The target is an HTH arsR-type domain-containing protein from Actinomycetes.

Target sequence: MDAARLAQILSALGSEPRLRIIASLETESTHVSELARRLGMSRPLLYQHLNRLEAARLIESGLEQLGESRVRKHYWVAPFQLEITPDHIVRLINQE

Starting nanobody, numbered sequentially along the chain: QVQLVESGGGLVQPGGSLRLSCAASGSTSGLILMGWYRQAPGEQRESVASMWFDGLTNYADSVKGRFTISRDNAKNTVALQMNSLKPEDTAVYYCHALRDTPDYLDQYWGQGTQVTVSS

Modelled complex:
């Protein structure tokens, strides 16, 4: 992991709504409609958060076929572990 | 109730460029994702590029830096600028869209447009 990747992860996590999304999905993965209901969040806002988390590779998704053209986009937390200390940051910067 | 119509495919030499375009019509409210897939003979269909309604993009690793997706939400169009084309890019390219509803997503596909990269 380099400093740019760390910054991407921290930017995605630096939002209380996105932390709540991760917590809900880690407890039980689900699709957008159910997640919106759990969190009391509008679907457009939820998509924006989910897209940011997925772009940062903190969550993943897959399409579940429900009928000929109907799908659900199911989300789950990707494995990650992060340790942040001043010494770690110094090491990341010196690797550049 | 969404119809996707592609255009812009064709034959091009290696290193050339093509621009694909796709227009959505019908019940287009709620198109949260538009993008492109491709399928070569004997291969599975694969995602090439996509763009969410808020502008976030995803690209297959094999096309990053060469292909650029753009989207006009007001006109419900999506385009794919394909530069530095290689023979490996030869495939039928399909426009793809997802429309949001309260309980599920409606998935739509275009009929496809052939892109052939050959000397």
């Amino acid at each position: 992991m380099d400093a740019a990747r760390l910054a991407q992860i921290l930017s995605a996590l630096g939002s209380e709504p996105r932390l709540r999304i991760i917590a809900s999905l880690e407890t039980e993965s689900t699709h957008v409609s159910e997640l919106a209901r759990r969190l009391g969040m509008s679907r457009p806002l939820l998509y924006q958060h989910l897209n940011r988390l997925e772009a940062a590779r903190l969550i993943e998704s897959g399409l579940e076929q429900l009928g000929e053209s109907r799908v659900r986009k199911h989300y789950w937390v990707a494995p990650f572990q992060l340790e942040i200390t001043p010494d770690h940051i110094v090491r990341l910067i010196n690797q550049e | 109730q969404v119809q996707l119509v592609e255009s812009g495919g064709g034959l091009v030499q290696p290193g050339g460029s093509l621009r694909l375009s796709c227009a959505a019509s019908g019940s287009t409210s709620g198109l949260i994702l538009m993008g492109w897939y491709r399928q070569a003979p004997g291969e599975q269909r694969e995602s090439v590029a996509s763009m969410w309604f808020d502008g976030l993009t995803n690209y297959a690793d094999s096309v990053k830096g060469r292909f650029t997706i753009s989207r006009d939400n007001a006109k419900n169009t999506v385009a794919l600028q394909m530069n530095s084309l290689k023979p490996e890019d030869t495939a039928v390219y399909y426009c793809h869209a997802l429309r949001d509803t309260p309980d599920y997503l409606d998935q739509y596909w275009g009929q496809g447009t052939q892109v052939t990269v050959s000397s």

However plausible they look, all the structures and binding effects here are computed, not measured.

Changing the binder's Asp100 to Glu, in CDR3, appears to impair predicted binding. Asp100 forms a salt bridge with the target's Arg43 and both hydrogen-bonds to and rests against its Tyr47. Glu keeps the salt bridge but loses Tyr47, and neighboring backbone hydrogen bonds shift from the target's Ser33 and Arg72 to Arg43. The longer side chain probably displaces the loop, so the starting design remains the current lead.

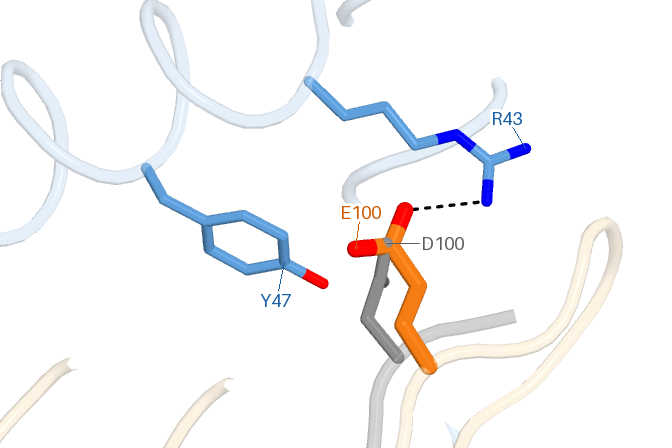
Asp100 to Glu beside Arg43 and Tyr47, with the old side chain gray, the new one orange and target residues blue. Throughout, dashed lines are the polar contacts of just the one model drawn; the discussion ignores those that don't recur across predictions.

After Ile32 to Phe in CDR1, with Thr101 to Ala and Tyr104 to Arg in CDR3, predicted binding deteriorates sharply. Ile32 normally lies against the target's Tyr47, and Tyr104 packs against and hydrogen-bonds to its Arg70. An Arg there could be repelled, but the variant has no reliable modelled pose and the changes can't be separated.

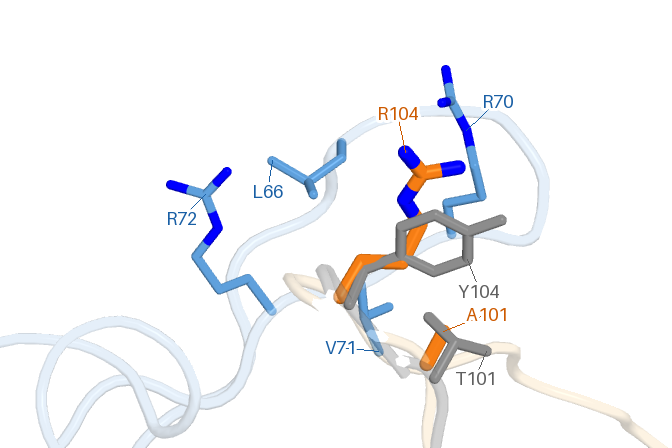
Tyr104 to Arg and Thr101 to Ala, with the target's Leu66, Arg70, Val71 and Arg72.

With Asp103 to Glu in CDR3, affinity will probably stay put. The backbone hydrogen bond to the target's Arg72 survives, and Glu adds a salt bridge to that residue. An exposed ion pair may barely repay the cost of shedding water. The current lead keeps Asp.

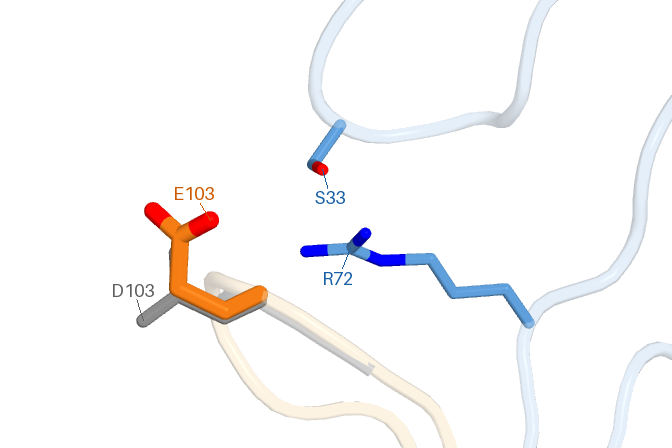
Asp103 to Glu, with the target's Ser33 and Arg72.

Combining Trp52 to Leu in CDR2 with Pro102 to His and Gln107 to Met in CDR3 appears to impair predicted binding severely. In the current lead, Trp52 spans the target's Tyr47, Asn51 and Lys73, while the backbones of Pro102 and Gln107 hydrogen-bond to its Ser33 and Ser69. Losing a broad ring or a rigid proline could each be costly, but no dependable pose emerges to tell us.

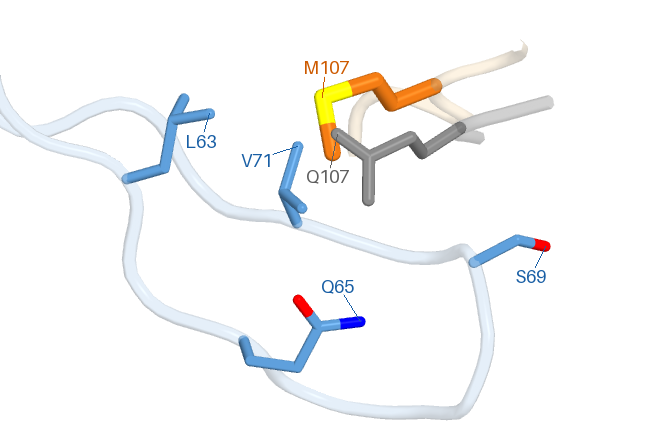
Gln107 to Met, with the target's Leu63, Gln65, Ser69 and Val71.

Predicted binding after Asp106 to Asn in CDR3 remains comparable. Either residue only grazes the target's Ser69 and Arg70, so the charge seems dispensable. The binder's Leu105 picks up a contact with the target's Lys73 to no evident benefit, and the change is dropped.

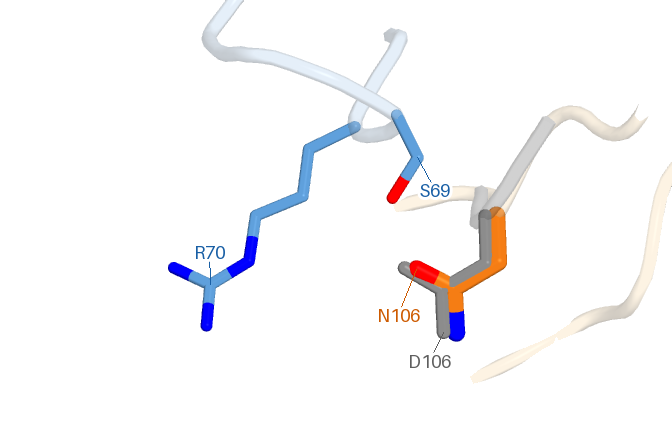
Asp106 to Asn, with the target's Ser69 and Arg70.

If Asp100 goes to Leu, affinity will probably decrease a great deal. Leu fits against the target's Arg43, Pro44 and Tyr47 but can make neither the salt bridge nor the hydrogen bond, and the loop again loses its backbone bonds to Ser33 and Arg72. Taken with the Glu variant, this suggests the site needs both Asp's charge and its short reach.

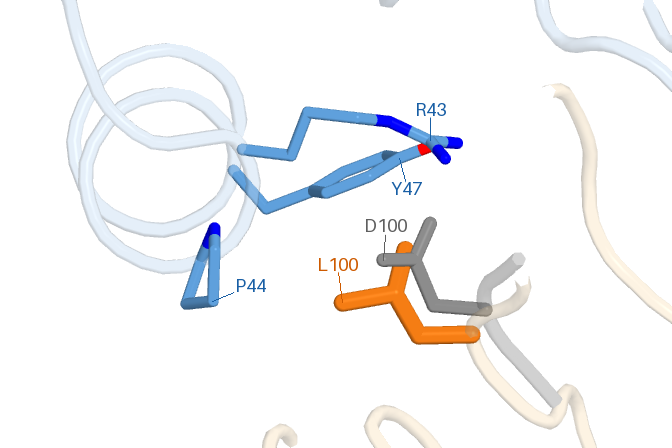
Asp100 to Leu, with the target's Arg43, Pro44 and Tyr47.

Thr101 to Arg appears to improve predicted binding. Both side chains only brush the target's Ser33 and Arg43, so the contacts don't explain the gain. The Arg101 variant becomes the current lead.

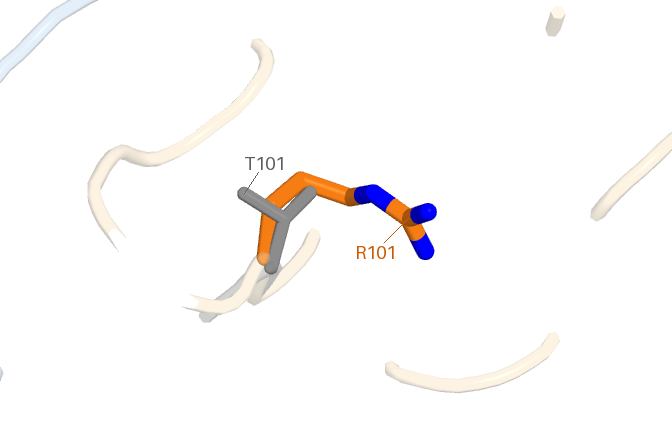
Thr101 to Arg, with no target residue near enough to be drawn.

After Ile32 to Phe, Arg101 to Trp and Tyr104 to Asp, modelled binding deteriorates badly. There is no trustworthy pose to inspect. Asp might seem a natural partner for the target's Arg70, but it gives up Tyr's ring, and Phe may crowd the target's Tyr47. Either could contribute, as could losing Arg101.

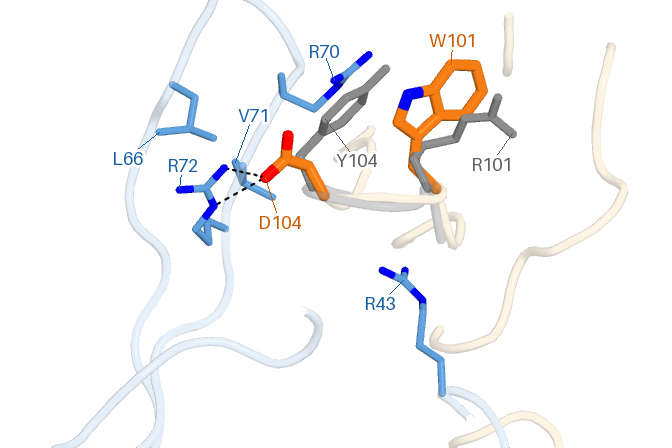
Tyr104 to Asp and Arg101 to Trp, with the target's Arg43, Leu66, Arg70, Val71 and Arg72.

With Arg101 to Ser and Tyr104 to Val, expect affinity to fall steeply. Val touches the target's Leu66 and Arg70 but cannot replace Tyr's hydrogen bond, and the binder's Pro102 loses its bond to Ser33. A new salt bridge from the binder's Asp106 to Arg70 doesn't compensate. The Arg101 gain is presumably lost too, so the blame may be shared.

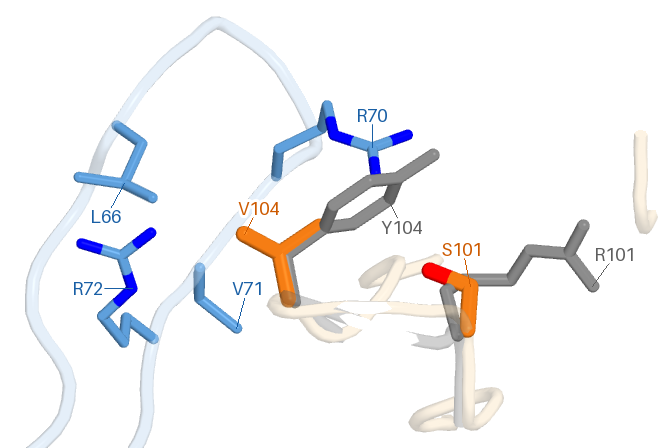
Tyr104 to Val and Arg101 to Ser, with the target's Leu66, Arg70, Val71 and Arg72.

Leu56 to Tyr with Thr57 to Ser, both in CDR2, appears to improve predicted binding. Tyr covers the target's Asn51 and Ala55 as Leu did, and the binder's Asp54 gains a hydrogen bond to Asn51. Position 57 has no lasting target contact, so a broad ring lying on the helix is the likelier cause, though it isn't tested alone. Both changes join Arg101 in the current lead.

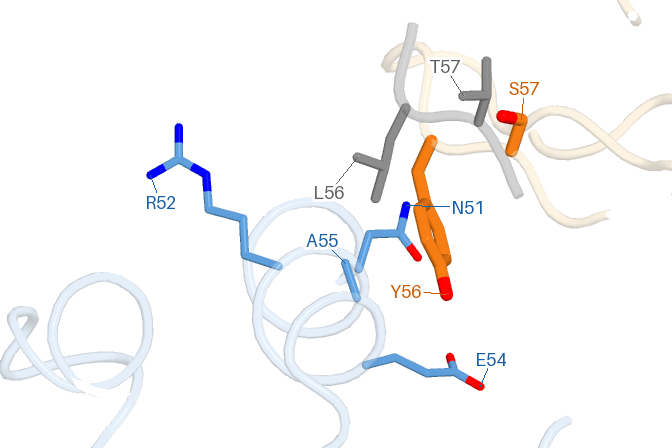
Leu56 to Tyr and Thr57 to Ser, with the target's Asn51, Arg52, Glu54 and Ala55.

Predicted binding after Trp52 to Thr and Leu105 to Asp deteriorates. Thr still reaches the target's Asn51, but not Tyr47 or Lys73. In CDR3, Asp105 retains the backbone pairing with the target's Val71 while losing Leu's side-chain packing there, and the binder's Phe53 slips off the target's Pro44. Both changes remove nonpolar surface, which plausibly accounts for the loss.

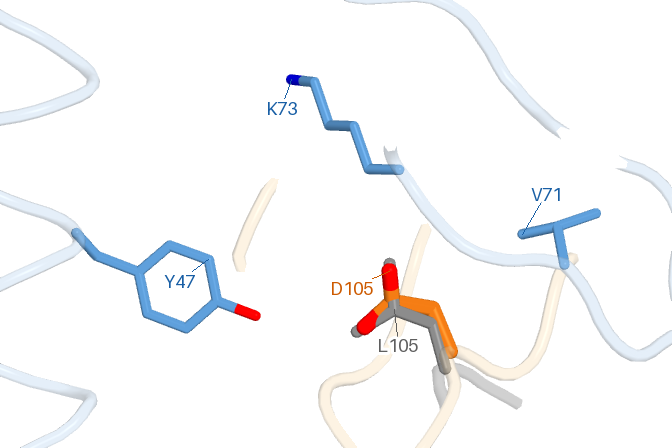
Leu105 to Asp, with the target's Tyr47, Val71 and Lys73.

If Asp103 goes to Glu in the current lead, affinity will probably hold steady. In this background Asp forms salt bridges with the target's Arg37 and Arg72, whereas Glu keeps only the backbone hydrogen bond to Arg72. Those particular ion pairs seem to count for little, and Asp stays.

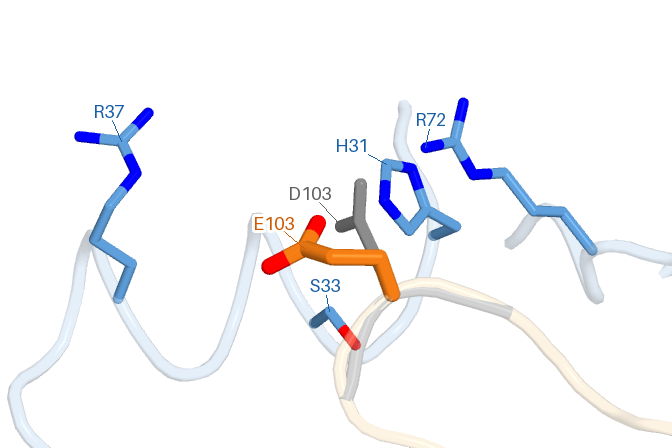
Asp103 to Glu, with the target's His31, Ser33, Arg37 and Arg72.

Tyr104 to Asn together with Leu105 to Tyr appears to impair predicted binding heavily. These neighbors normally hold the target's strand at Arg70 and Val71. Shrinking one and enlarging the other may spoil that fit, though the modelled complex is too uncertain to confirm it.

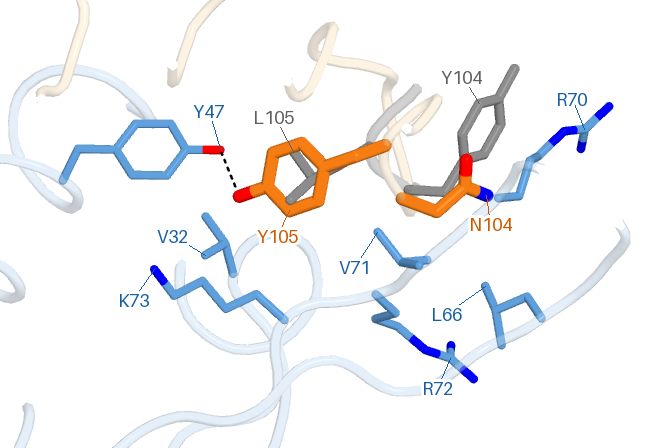
Leu105 to Tyr and Tyr104 to Asn, with the target's Val32, Tyr47, Leu66, Arg70, Val71, Arg72 and Lys73.

After Asp103 to Asn and Leu105 to Val, computed binding deteriorates. Asn swaps the salt bridges for a hydrogen bond to the target's Arg37, while Val preserves both kinds of contact with its Val71. The binder's Asp54 also loses its bond to the target's Asn51. A negative charge may still help near these arginines even without fixed pairing, but the smaller Val could equally be responsible.

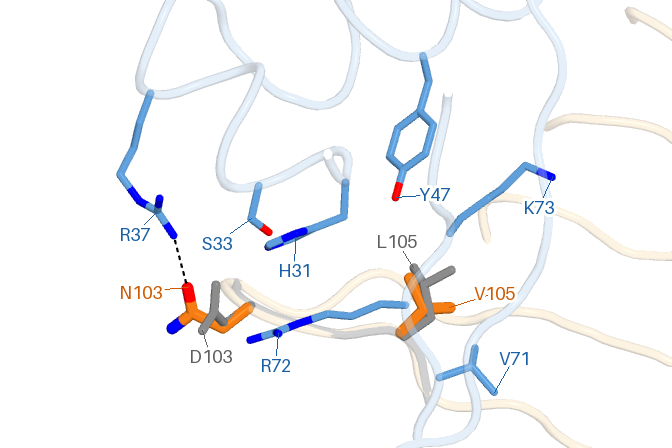
Leu105 to Val and Asp103 to Asn, with the target's His31, Ser33, Arg37, Tyr47, Val71, Arg72 and Lys73.

With Pro102 to Leu, affinity will probably decrease. Leu leans on the target's Arg43, and the hydrogen bond to its Ser33 passes from this position's backbone to the binder's Asp103. Asp54 again lets go of the target's Asn51. Proline's likely contribution is to hold the loop in shape, which extra packing can't replace.

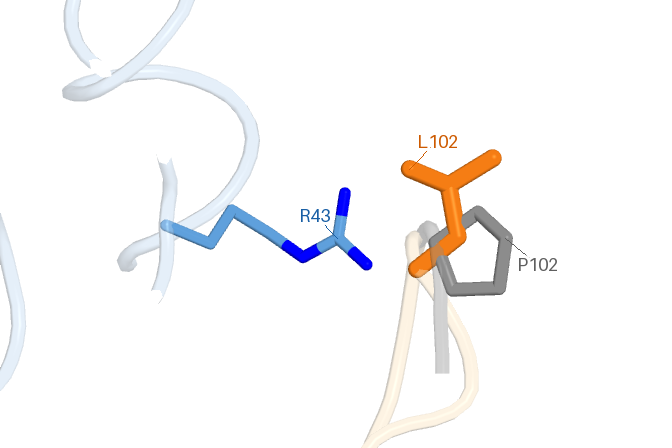
Pro102 to Leu, with the target's Arg43.

The CDR3 combination of Leu98 to His, Asp100 to Gly and Leu105 to Gly appears to impair predicted binding drastically. Leu98 is only marginally in contact, but the glycines remove the side chains that engage the target's Arg43, Tyr47 and Val71, and probably loosen the loop. No convincing pose is found.

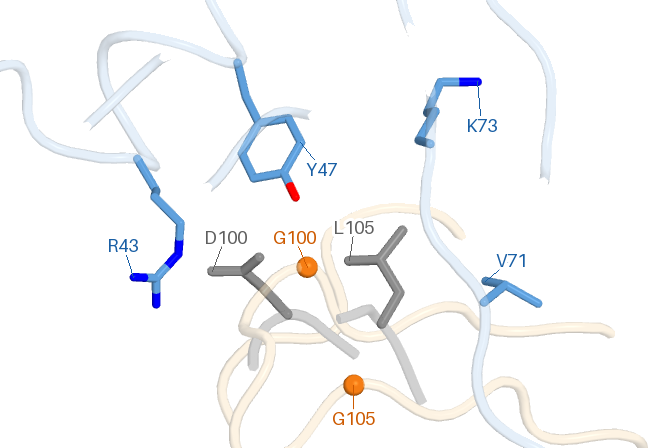
Asp100 to Gly and Leu105 to Gly, overlaid on the earlier design's pose, with the target's Arg43, Tyr47, Val71 and Lys73.

Predicted binding after Tyr56 to Leu, Arg101 to Thr and Asp106 to Glu deteriorates. Leu reaches the target's Asn51 but not Ala55, and the hydrogen bond from the binder's Asp54 to Asn51 disappears. Positions 101 and 106 stay peripheral. Two of these changes undo parts of earlier gains, which may be explanation enough.

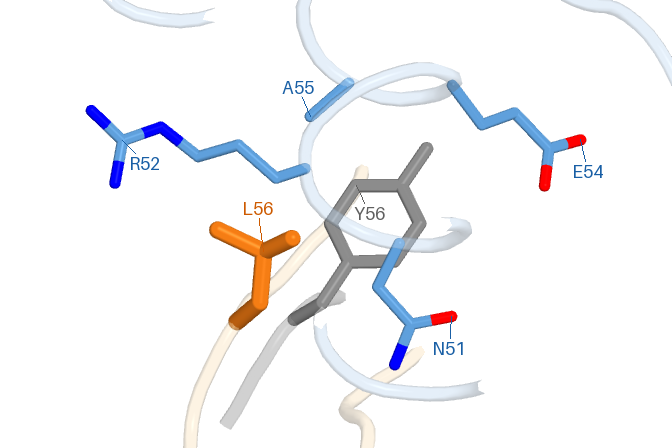
Tyr56 to Leu, with the target's Asn51, Arg52, Glu54 and Ala55.

With Pro102 to Asp and Tyr104 to Leu, affinity will probably drop substantially. Leu nestles among the target's Leu66, Arg70 and Arg72 but offers no hydrogen bond. Position 102 loses its bond to the target's Ser33, Asp103's backbone moves from Arg72 to Ser33, and the binder's Arg101 ends up near the like-charged Arg70. The loop seems to rearrange, and either change could drive that.

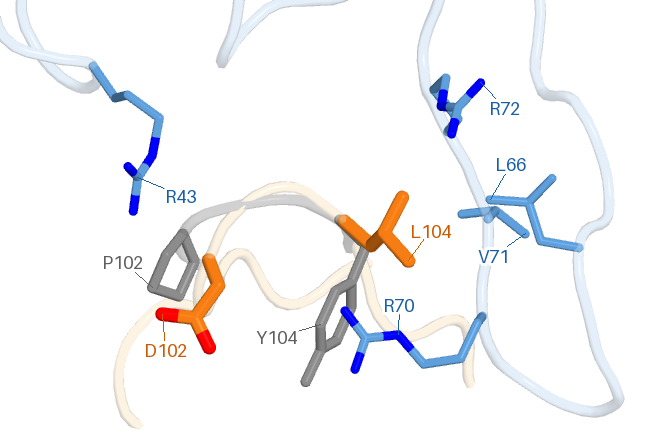
Tyr104 to Leu and Pro102 to Asp, with the target's Arg43, Leu66, Arg70, Val71 and Arg72.

Ile32 to Val and Leu33 to Ala in CDR1, along with Asp103 to Glu, appear to improve predicted binding. Val still rests on the target's Tyr47, and position 33 makes no persistent contact. Glu103 keeps the Arg37 salt bridge, loses the one to Arg72, and bonds through its backbone to both Ser33 and Arg72. Since Glu103 alone was neutral, the smaller CDR1 residues may help, by themselves or together with it. All three are kept.

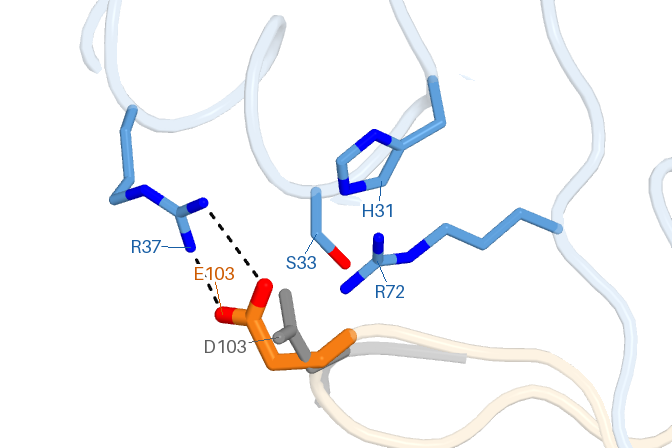
Asp103 to Glu, with the target's His31, Ser33, Arg37 and Arg72.

That variant is the best overall, with a confidently modelled interface and much better predicted binding than the start. It carries Val32, Ala33, Tyr56, Ser57, Arg101 and Glu103.

Final sequence: QVQLVESGGGLVQPGGSLRLSCAASGSTSGLVAMGWYRQAPGEQRESVASMWFDGYSNYADSVKGRFTISRDNAKNTVALQMNSLKPEDTAVYYCHALRDRPEYLDQYWGQGTQVTVSS

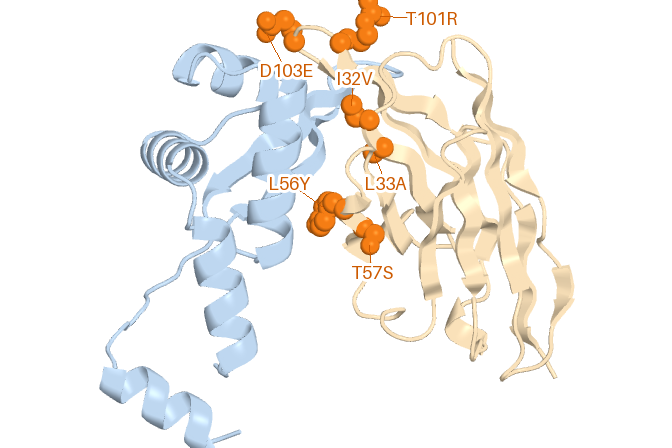
The whole final complex, with the target pale blue, the binder pale orange and side chains that differ from the start as orange spheres.

For this target, the predictions favor covering the helix from Pro44 to Ala55 with the binder's aromatic Trp52, Phe53 and Tyr56, backed by a modest aliphatic residue at 32 and by Asp54 bonding to the target's Asn51. The clearest preference is for Asp at binder position 100, where it engages the target's Arg43 and Tyr47 together. Pro102 and Arg101 are also favored, the latter for no visible reason, while 103 accepts either acid near the target's Arg37 and Arg72.

Along the target's strand from Ser69 to Val71, the models favor Tyr104 on Arg70, a hydrophobic Leu105 on Val71, and intact backbone pairing from 105 and 107. They argue against lengthening Asp100 or making it nonpolar, and against replacing Pro102. Replacing Trp52, Tyr104 or Leu105, or putting Phe at 32, also looks unwise, although those changes were only ever tested alongside others.